A binder for this site has to satisfy two kinds of surface at once. The middle of the patch is greasy, built from aliphatic, aromatic and sulfur-bearing side chains on helices and strands. Around it stand lysines and an arginine, whose positive charges stay comfortable only if they keep water or find a suitable partner. The target is RelE, a bacterial toxin that stops protein synthesis by cutting messenger RNA on the ribosome. The binder is an antibody Fv, a paired heavy and light variable domain.

Structures and outcomes alike are computed: each design is judged from a predicted complex and how favorable its interface looks, and nothing here is measured.

Target, RelE: MLKPIIWIGSSLKDLKEFPKEVQREFGYALCQAQMNKKHHRTNPLKGFDGVMEIVSDYDKDTYRGIYTYKLGVNIYVLHTFKKKSKKGIKTPKEEIEVIKQRLKRAKEIAEGK

Starting binder, heavy then light chain: VH: EVQLVESGGGLVQPGGSLRLSCAASGLTLSKNLIRWVRQAPGKGLEWVSLIWQNLLIEYADSVKGRFIISRHNSKNILYLQMNSLRAEDTAVYFCARAGLGGGLDVWGQGTAVTVSA VL: DIQLTQSPSFLSASVGDRVTITCRASQGIGNDLAWYQQKPGRAPKLLIYAASSLQSGVPSRFSGSGSGTVFTLTISSLQPEDFATYYCQQSYKFSLTFGQGTKLEIK

Modelled complex:
């Protein structure tokens, strides 16, 4: 049986605001994760255990989707956000804080809280 | 027991329309990746369309703009609305669920569509 | 689109034979390759997913191997019920493609 997808906070709402091409790539990457596959545009997120990052480039912008793959029987989508062009390094602390808070929430759900 | 059952196939004239249904039991269509796949007489398999949750709907280029996939969640039925049908759309149409590894692990028995003048 | 080419297109073999079918992809697809058996008048049946994983309920005489661009399906000891057409299929992209098929006849 495939792992269900659980969207934490505004992660789904935020994703639906992205260009359709980004939504399609994220959608298929998450669908592959559900099928116990790794999409070629996903990598482990540094600084977190059991967390993956989907990267999609569209029109000089980079979009990122953050999900868990080792937390219970579900896949939790923690965060989806746009990273403005160039440098590649934007306000990672703001996004990292969102990821940390939502990871804590995902762990509570996995523990039956 | 997991089952997919297609229906709605038949004979239709070129330019006509037909709606196929895929009824599911033992699985929830809205929680799975479901595909339409067709097979022309004596030919191989061709992917037609997919639907996954409320996020992903895609079509093969050969049917884009003419076919519309949709899902009725409470009835647990998937639809394929086929418009502007052409002779090359003649095939047996299957609905199938993508399982582990992306392999199609549940198939219906298919419904035949014939597009002929 | 990712093209899959199977070889041979047609194969005749005896019960008990070891049979190998090859699928070649036009680009690397990792292990995103499945194998199907289809008998006349029936829907395809999944045999192998993820290149080498045996689907539940499929006899262990079926096995798959390969990665990247070249994949094989092997039947270690052919049985009368294995008469069918075999297809490979990639799921690396959402736009699935299938090989053209290999028809296996039992002598």
């Amino acid at each position: 049986m495939l792992k269900p997808i659980i969207w934490i906070g505004s992660s789904l709402k935020d994703l639906k605001e992205f260009p359709k091409e980004v939504q399609r790539e994220f959608g298929y990457a998450l669908c592959q994760a559900q099928m116990n596959k790794k999409h070629h545009r996903t990598n482990p997120l540094k600084g977190f255990d059991g967390v993956m990052e989907i990267v999609s480039d569209y029109d000089k912008d980079t979009y990122r989707g953050i999900y868990t793959y080792k937390l219970g029987v579900n896949i939790y989508v923690l965060h989806t956000f746009k990273k403005k062009s160039k440098k590649g390094i934007k306000t990672p602390k703001e996004e990292i804080e969102v990821i940390k808070q939502r990871l804590k929430r995902a762990k509570e759900i996995a523990e039956g809280k | 027991e997991v089952q997919l059952v297609e229906s709605g196939g038949g004979l239709v004239q070129p330019g006509g329309s037909l709606r196929l249904s895929c009824a599911a039991s033992g699985l929830t269509l809205s929680k799975n990746l479901i595909r339409w796949v067709r097979q022309a007489p004596g030919k191989g398999l061709e992917w037609v369309s997919l639907i996954w949750q409320n996020l992903l709907i895609e079509y093969a280029d050969s049917v884009k703009g003419r076919f519309i996939i949709s899902r009725h969640n409470s009835k647990n039925i998937l639809y394929l609305q086929m418009n502007s049908l052409r002779a090359e759309d003649t095939a047996v149409y299957f609905c199938a669920r993508a399982g582990l590894g992306g392999g199609l692990d549940v198939w219906g028995q298919g419904t035949a569509v014939t597009v002929s003048a | 689109d990712i093209q899959l080419t199977q070889s041979p297109s047609f194969l005749s073999a005896s019960v008990g034979d070891r049979v190998t079918i090859t699928c070649r992809a036009s680009q690397g697809i990792g292990n995103d390759l499945a194998w199907y058996q289809q008998k006349p008048g029936r829907a395809p049946k999944l045999l192998i997913y993820a290149a080498s994983s045996l689907q539940s309920g499929v006899p262990s005489r079926f096995s798959g191997s390969g990665s990247g661009t070249v994949f094989t399906l092997t039947i270690s000891s052919l049985q009368p019920e294995d008469f069918a057409t075999y297809y490979c299929q990639q799921s690396y992209k959402f736009s699935l493609t299938f090989g053209q098929g290999t028809k296996l006849e039992i002598k």

Binder residues carry the prefix H: or L:, target residues carry none, and numbering runs sequentially along each chain. In the starting model, H:W52 lies on I5, G27, L30 and C31 and hydrogen-bonds to Q34. H:E58 forms a salt bridge with R24, and L:D32 forms one with K37. Each trial makes one substitution in the best design so far, so it is worth guessing each result before reading on.

Trial 1 is H:L56Y, in CDR-H2. The leucine rests against R24 and Y28, one charged and one aromatic neighbor. Computed H:L56Y versus the best design so far: negative for binding. The tyrosine still touches R24 but loses Y28, and nearby H:L55 gives up L15 and G27. A likely reason is that the larger, more polar ring fits this crowded spot less well than leucine. The starting design stays in place.

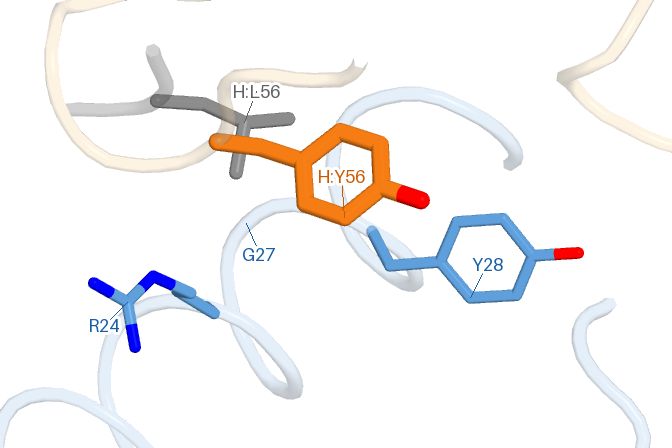
Close-up of H:L56Y with target residues R24, G27 and Y28; the old side chain is gray, the new one orange and the target blue. Dashes in these pictures mark polar contacts in a single prediction; some don't hold up in repeat predictions, and the text doesn't count them.

Trial 2 is H:N54D, two positions earlier in the same loop. The asparagine has only marginal contact with K16. If H:N54D is applied to the binder, predicted binding will go up. The direct contact stays just as slight, although H:L56 now also reaches G27. The plausible gain is one of charge: an acid near a lysine should be favorable even without a close contact. H:N54D is carried forward.

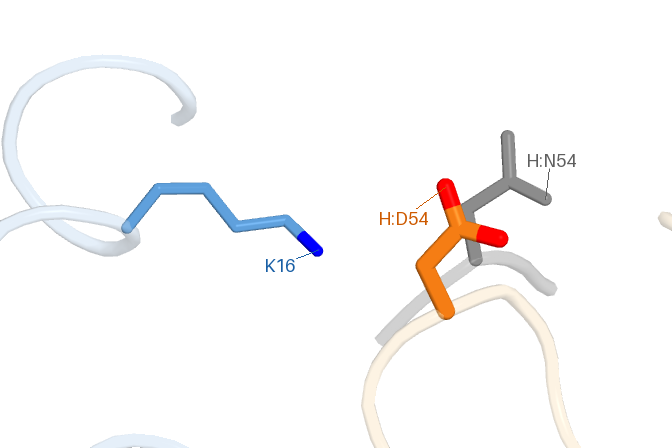
Close-up of H:N54D with target residue K16.

Trial 3 is H:L55T, between the two positions just visited. Here the leucine is buried against W7, L15 and G27. By prediction, the sequence containing H:L55T binds the target more loosely. Threonine keeps only faint contact, with L12 and Q23. Some light-chain contacts with Y28 and K37 appear, but they do not make up the difference. Threonine is shorter and more polar, so it probably cannot replace the lost greasy packing. The substitution is dropped.

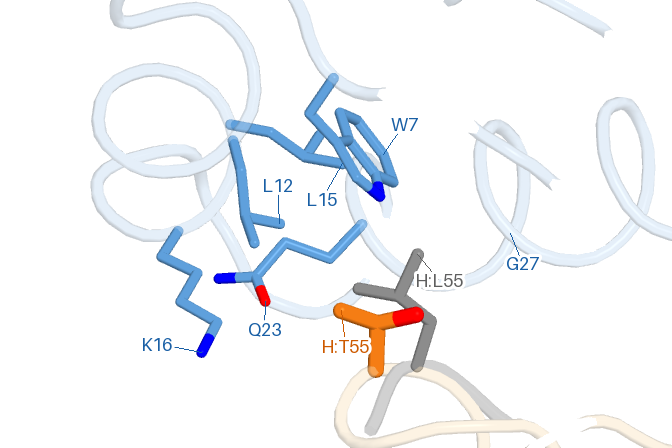
Close-up of H:L55T with target residues W7, L12, L15, K16, Q23 and G27.

Trial 4 is H:L100W, in CDR-H3, where the leucine sits on L2. Relative to the best design so far, H:L100W probably binds worse, according to the model. The tryptophan leaves L2 for M1 and N36, and a backbone hydrogen bond from H:K31 to Q34 disappears. The big ring may simply be too large for the leucine's place, though the contacts alone do not settle it. Leucine stays.

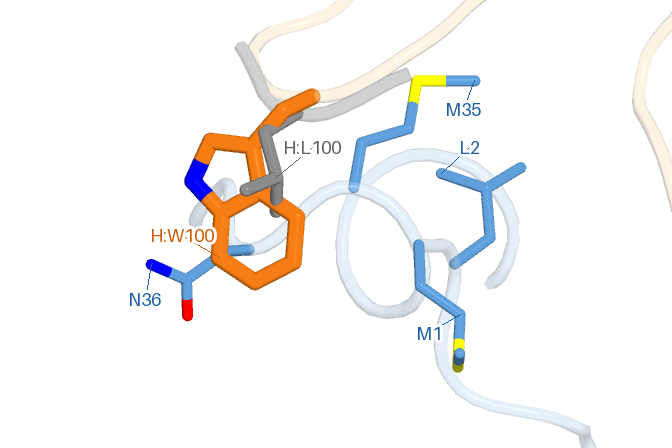
Close-up of H:L100W with target residues M1, L2, M35 and N36.

Trial 5 moves to the light chain with L:F94I, in CDR-L3. The phenylalanine packs against Y28 and C31. In the L:F94I variant, predicted recognition of the target is poorer. Isoleucine keeps Y28 but not C31, and the H:K31 backbone bond to Q34 is again missing. Isoleucine is smaller and branches close to the backbone, which may suit this spot badly. Phenylalanine stays.

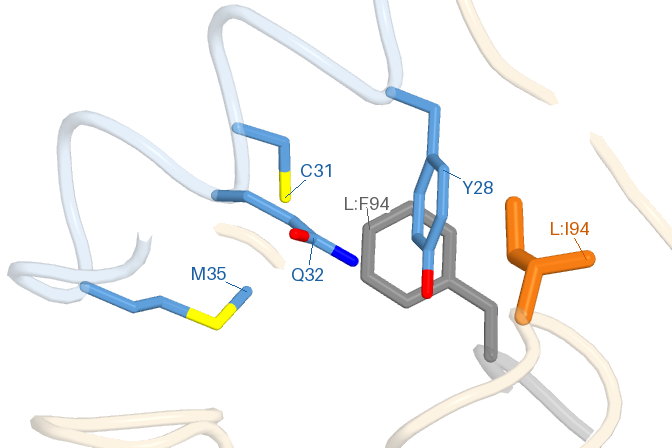
Close-up of L:F94I with target residues Y28, C31, Q32 and M35.

Trial 6 returns to CDR-H2 with H:L56K. In the best design so far, this leucine packs on R24 and G27. My guess, from the model, is that H:L56K weakens binding severely. The lysine touches Y28 instead, while H:L100 loses L2 and H:K31 loses its bond to Q34. Placing a positive charge close to R24 invites repulsion, and that is the likeliest cause. Leucine stays.

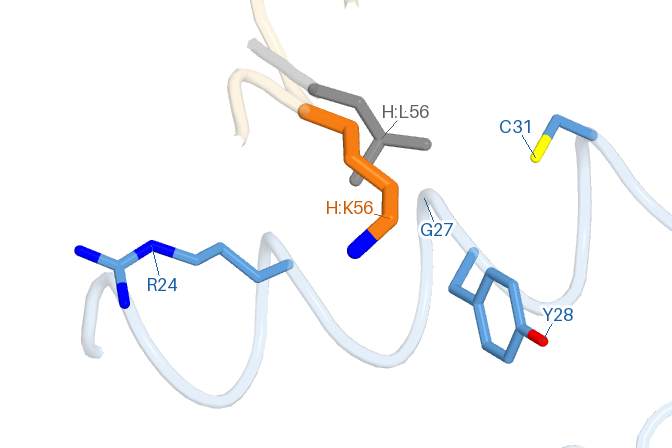
Close-up of H:L56K with target residues R24, G27, Y28 and C31.

Trial 7 is H:L33F, in CDR-H1. The leucine packs on C31 and M35, near the middle of the greasy patch. Computed H:L33F versus the best design so far: negative for binding. The phenylalanine touches the same two residues, and H:D54 even gains a salt bridge with K16. Against that, H:L56 loses G27 and the H:K31 backbone bond goes. Perhaps the ring is too bulky here and disturbs its surroundings. The substitution is not kept.

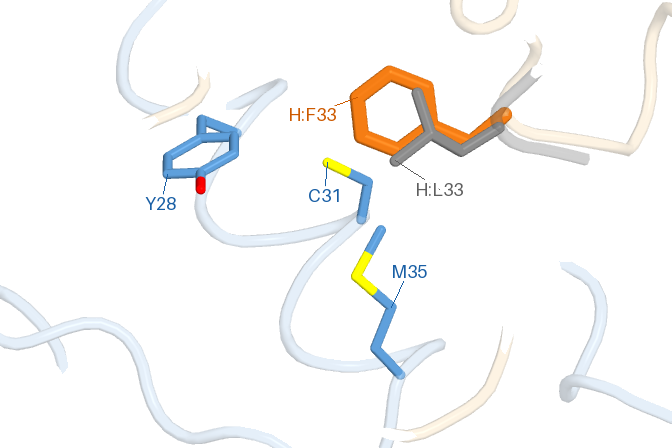
Close-up of H:L33F with target residues Y28, C31 and M35.

Trial 8 is H:L56I, a change of shape with almost no change in character. The leucine it replaces lies on R24 and G27. If H:L56I is applied to the binder, predicted binding will stay flat. Isoleucine packs on G27 and Y28, trading one neighbor for another. Both side chains are uncharged, greasy and similar in size, which probably explains the tie. The best design so far keeps its leucine.

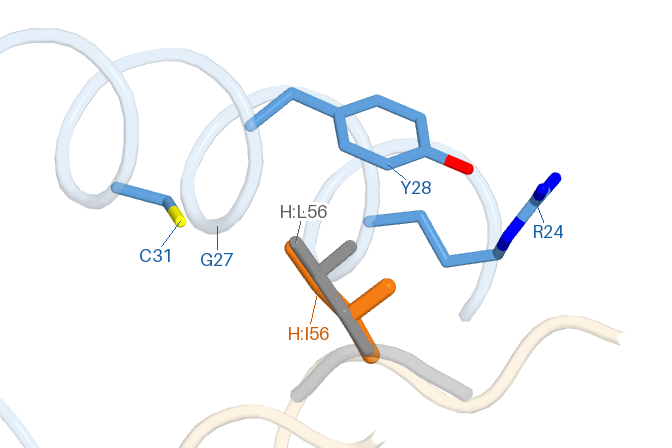
Close-up of H:L56I with target residues R24, G27, Y28 and C31.

Trial 9 is L:F94L, at the light-chain position that packs on Y28 and C31. By prediction, the sequence containing L:F94L binds the target with unchanged tightness. Leucine holds Y28 and loses C31, exactly the contacts seen with isoleucine, so the contact list cannot explain why the two differ. Leucine's branch lies farther from the backbone, which may let it settle better. Phenylalanine remains.

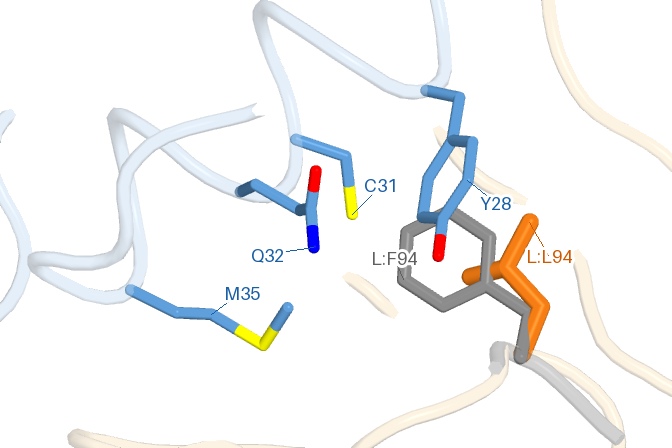
Close-up of L:F94L with target residues Y28, C31, Q32 and M35.

Trial 10 is H:G99W, in CDR-H3. A glycine has no side chain to offer, and this one only grazes L2 and M35. Relative to the best design so far, H:G99W probably binds about the same, the model suggests. The tryptophan does pack on M1 and L2, and L:D32 packs on K37. Why these added contacts bring no predicted gain is not visible in the model. Glycine stays.

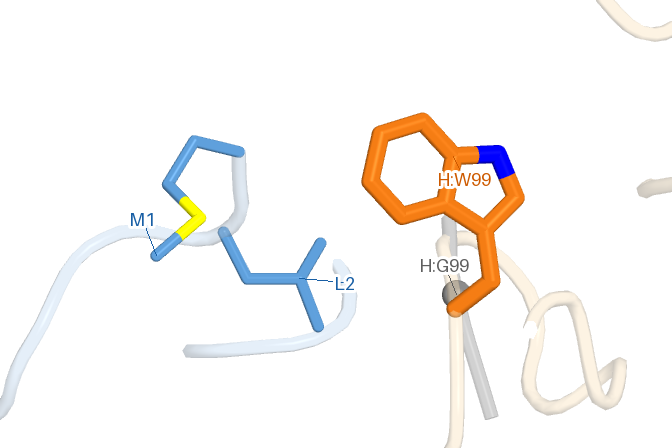
Close-up of H:G99W with target residues M1 and L2.

Trial 11 is H:G101Y, two positions along. This glycine contributes a hydrogen bond between its own backbone and that of M35, and nothing more. In the H:G101Y variant, predicted recognition of the target is better. The backbone bond survives, and the tyrosine adds a hydrogen bond to N36 and packing on N36 and K37. A side chain both aromatic and polar seems well matched to these neighbors. H:G101Y joins H:N54D in the best design so far.

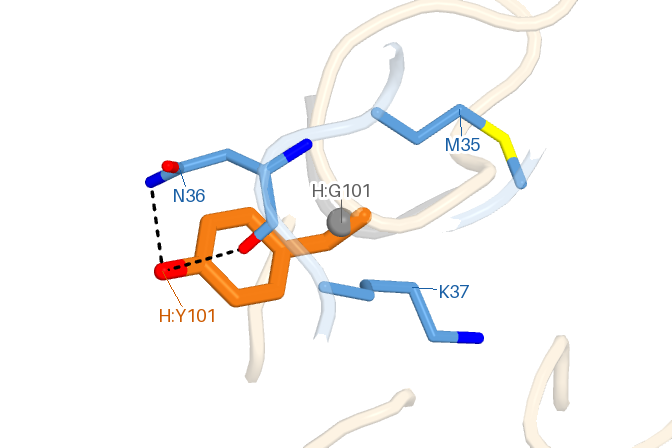
Close-up of H:G101Y with target residues M35, N36 and K37.

Trial 12 repeats H:L33F, now with the new tyrosine present. The leucine still packs on C31 and M35. My guess, from the model, is that H:L33F weakens binding. As before, the phenylalanine reaches the same pair and the H:K31 backbone bond to Q34 is lost. Excess bulk remains the simplest inference, and the altered background does not rescue it. Leucine stays.

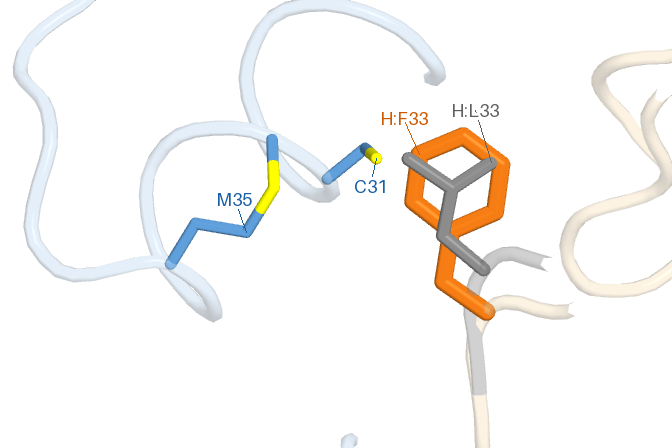
Close-up of H:L33F, in the design carrying H:G101Y, with target residues C31 and M35.

Trial 13 is H:L56R. By now the leucine packs on R24, G27 and Y28. Computed H:L56R versus the best design so far: strongly negative for binding. The model finds no placement for this variant that can be trusted, so there are no new contacts to read. Like lysine, arginine brings a positive charge toward R24, and repulsion is again the likely trouble. Leucine stays.

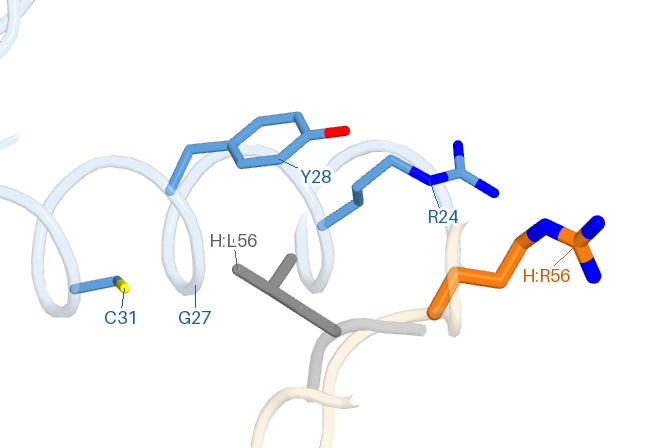
Close-up of H:L56R, laid onto the earlier design's pose, with target residues R24, G27, Y28 and C31.

Trial 14 is H:Y101R, which tests the newly gained tyrosine with its bond to N36 and its packing on N36 and K37. If H:Y101R is applied to the binder, predicted binding will stay flat. The arginine keeps the backbone bond to M35, makes a side-chain hydrogen bond to the backbone of N36, and packs on K37. Its length and hydrogen-bonding ability probably offset the awkwardness of a positive charge near a lysine. Tyrosine is retained.

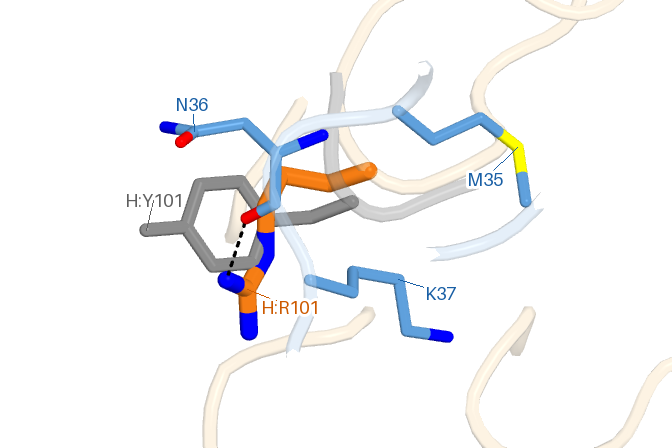
Close-up of H:Y101R with target residues M35, N36 and K37.

Trial 15 is L:F94P. The phenylalanine now packs on Y28, C31, Q32 and M35. By prediction, the sequence containing L:F94P binds the target much more loosely. Proline keeps only Y28, and farther away H:E58 loses a hydrogen bond to Y28. Proline is small and rigid, so it probably fills the space poorly and may also strain the loop. Phenylalanine stays.

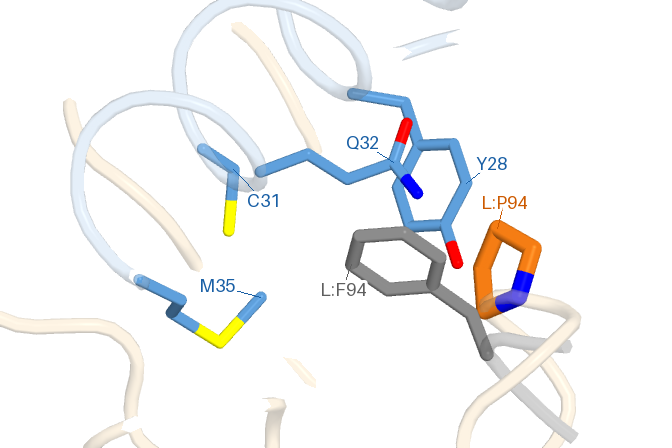
Close-up of L:F94P with target residues Y28, C31, Q32 and M35.

Trial 16 is H:Q53M, in CDR-H2. The glutamine barely meets I5. Relative to the best design so far, H:Q53M probably binds better, on the model's evidence. The methionine packs on I5 and W7, and H:R97 gains contact with L2, while L:D32 no longer packs on K37. A flexible, greasy side chain is a more natural partner for isoleucine and tryptophan than a polar amide. H:Q53M is carried forward.

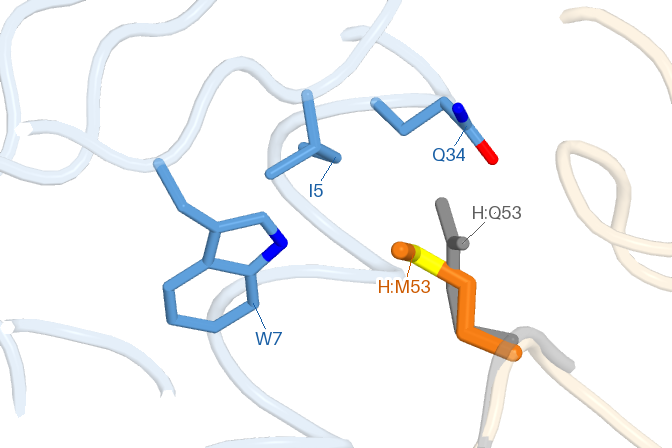
Close-up of H:Q53M with target residues I5, W7 and Q34.

The overall best design therefore carries H:N54D, H:G101Y and H:Q53M, and it is predicted to bind far better than the starting binder.

Final binder, heavy then light chain: VH: EVQLVESGGGLVQPGGSLRLSCAASGLTLSKNLIRWVRQAPGKGLEWVSLIWMDLLIEYADSVKGRFIISRHNSKNILYLQMNSLRAEDTAVYFCARAGLYGGLDVWGQGTAVTVSA VL: DIQLTQSPSFLSASVGDRVTITCRASQGIGNDLAWYQQKPGRAPKLLIYAASSLQSGVPSRFSGSGSGTVFTLTISSLQPEDFATYYCQQSYKFSLTFGQGTKLEIK

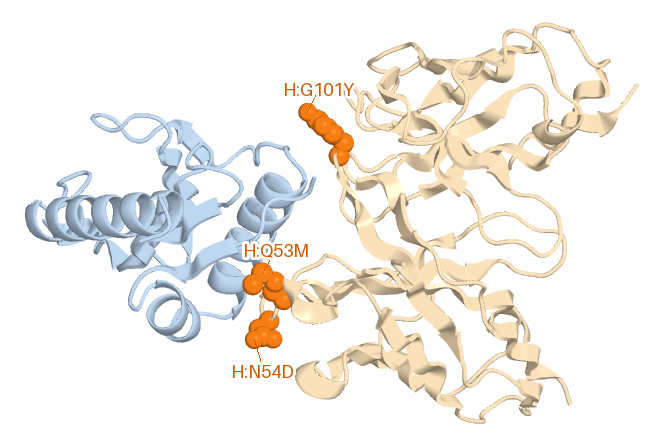
The whole final complex, target pale blue and binder pale orange, with the side chains that differ from the start as orange spheres.

What the predictions favor is a greasy center with well-placed charge and polarity at its edges. In CDR-H2, position 53 favors methionine over glutamine against I5 and W7, and position 55 favors leucine over threonine against W7, L15 and G27. Position 56 wants an uncharged aliphatic side chain: leucine and isoleucine are equivalent, tyrosine is worse, and lysine and arginine, both near R24, are much worse. Leucine is also preferred to phenylalanine at H:33, on C31 and M35, and to tryptophan at H:100, by L2.

At the edges, an acid at H:54 suits K16, and H:101 does well with a long side chain that can hydrogen-bond near N36 and K37, tyrosine or arginine alike. H:E58 with R24 and L:D32 with K37 look like useful charge pairs, and H:W52 like a central anchor, but no trial tests them. At L:94, phenylalanine and leucine serve equally, isoleucine less well, and proline is best avoided. Extra contact is no guarantee either, since tryptophan at H:99 gains packing without a predicted benefit. For this target, then, the predictions favor matching size and charge to each neighbor over simply adding bulk.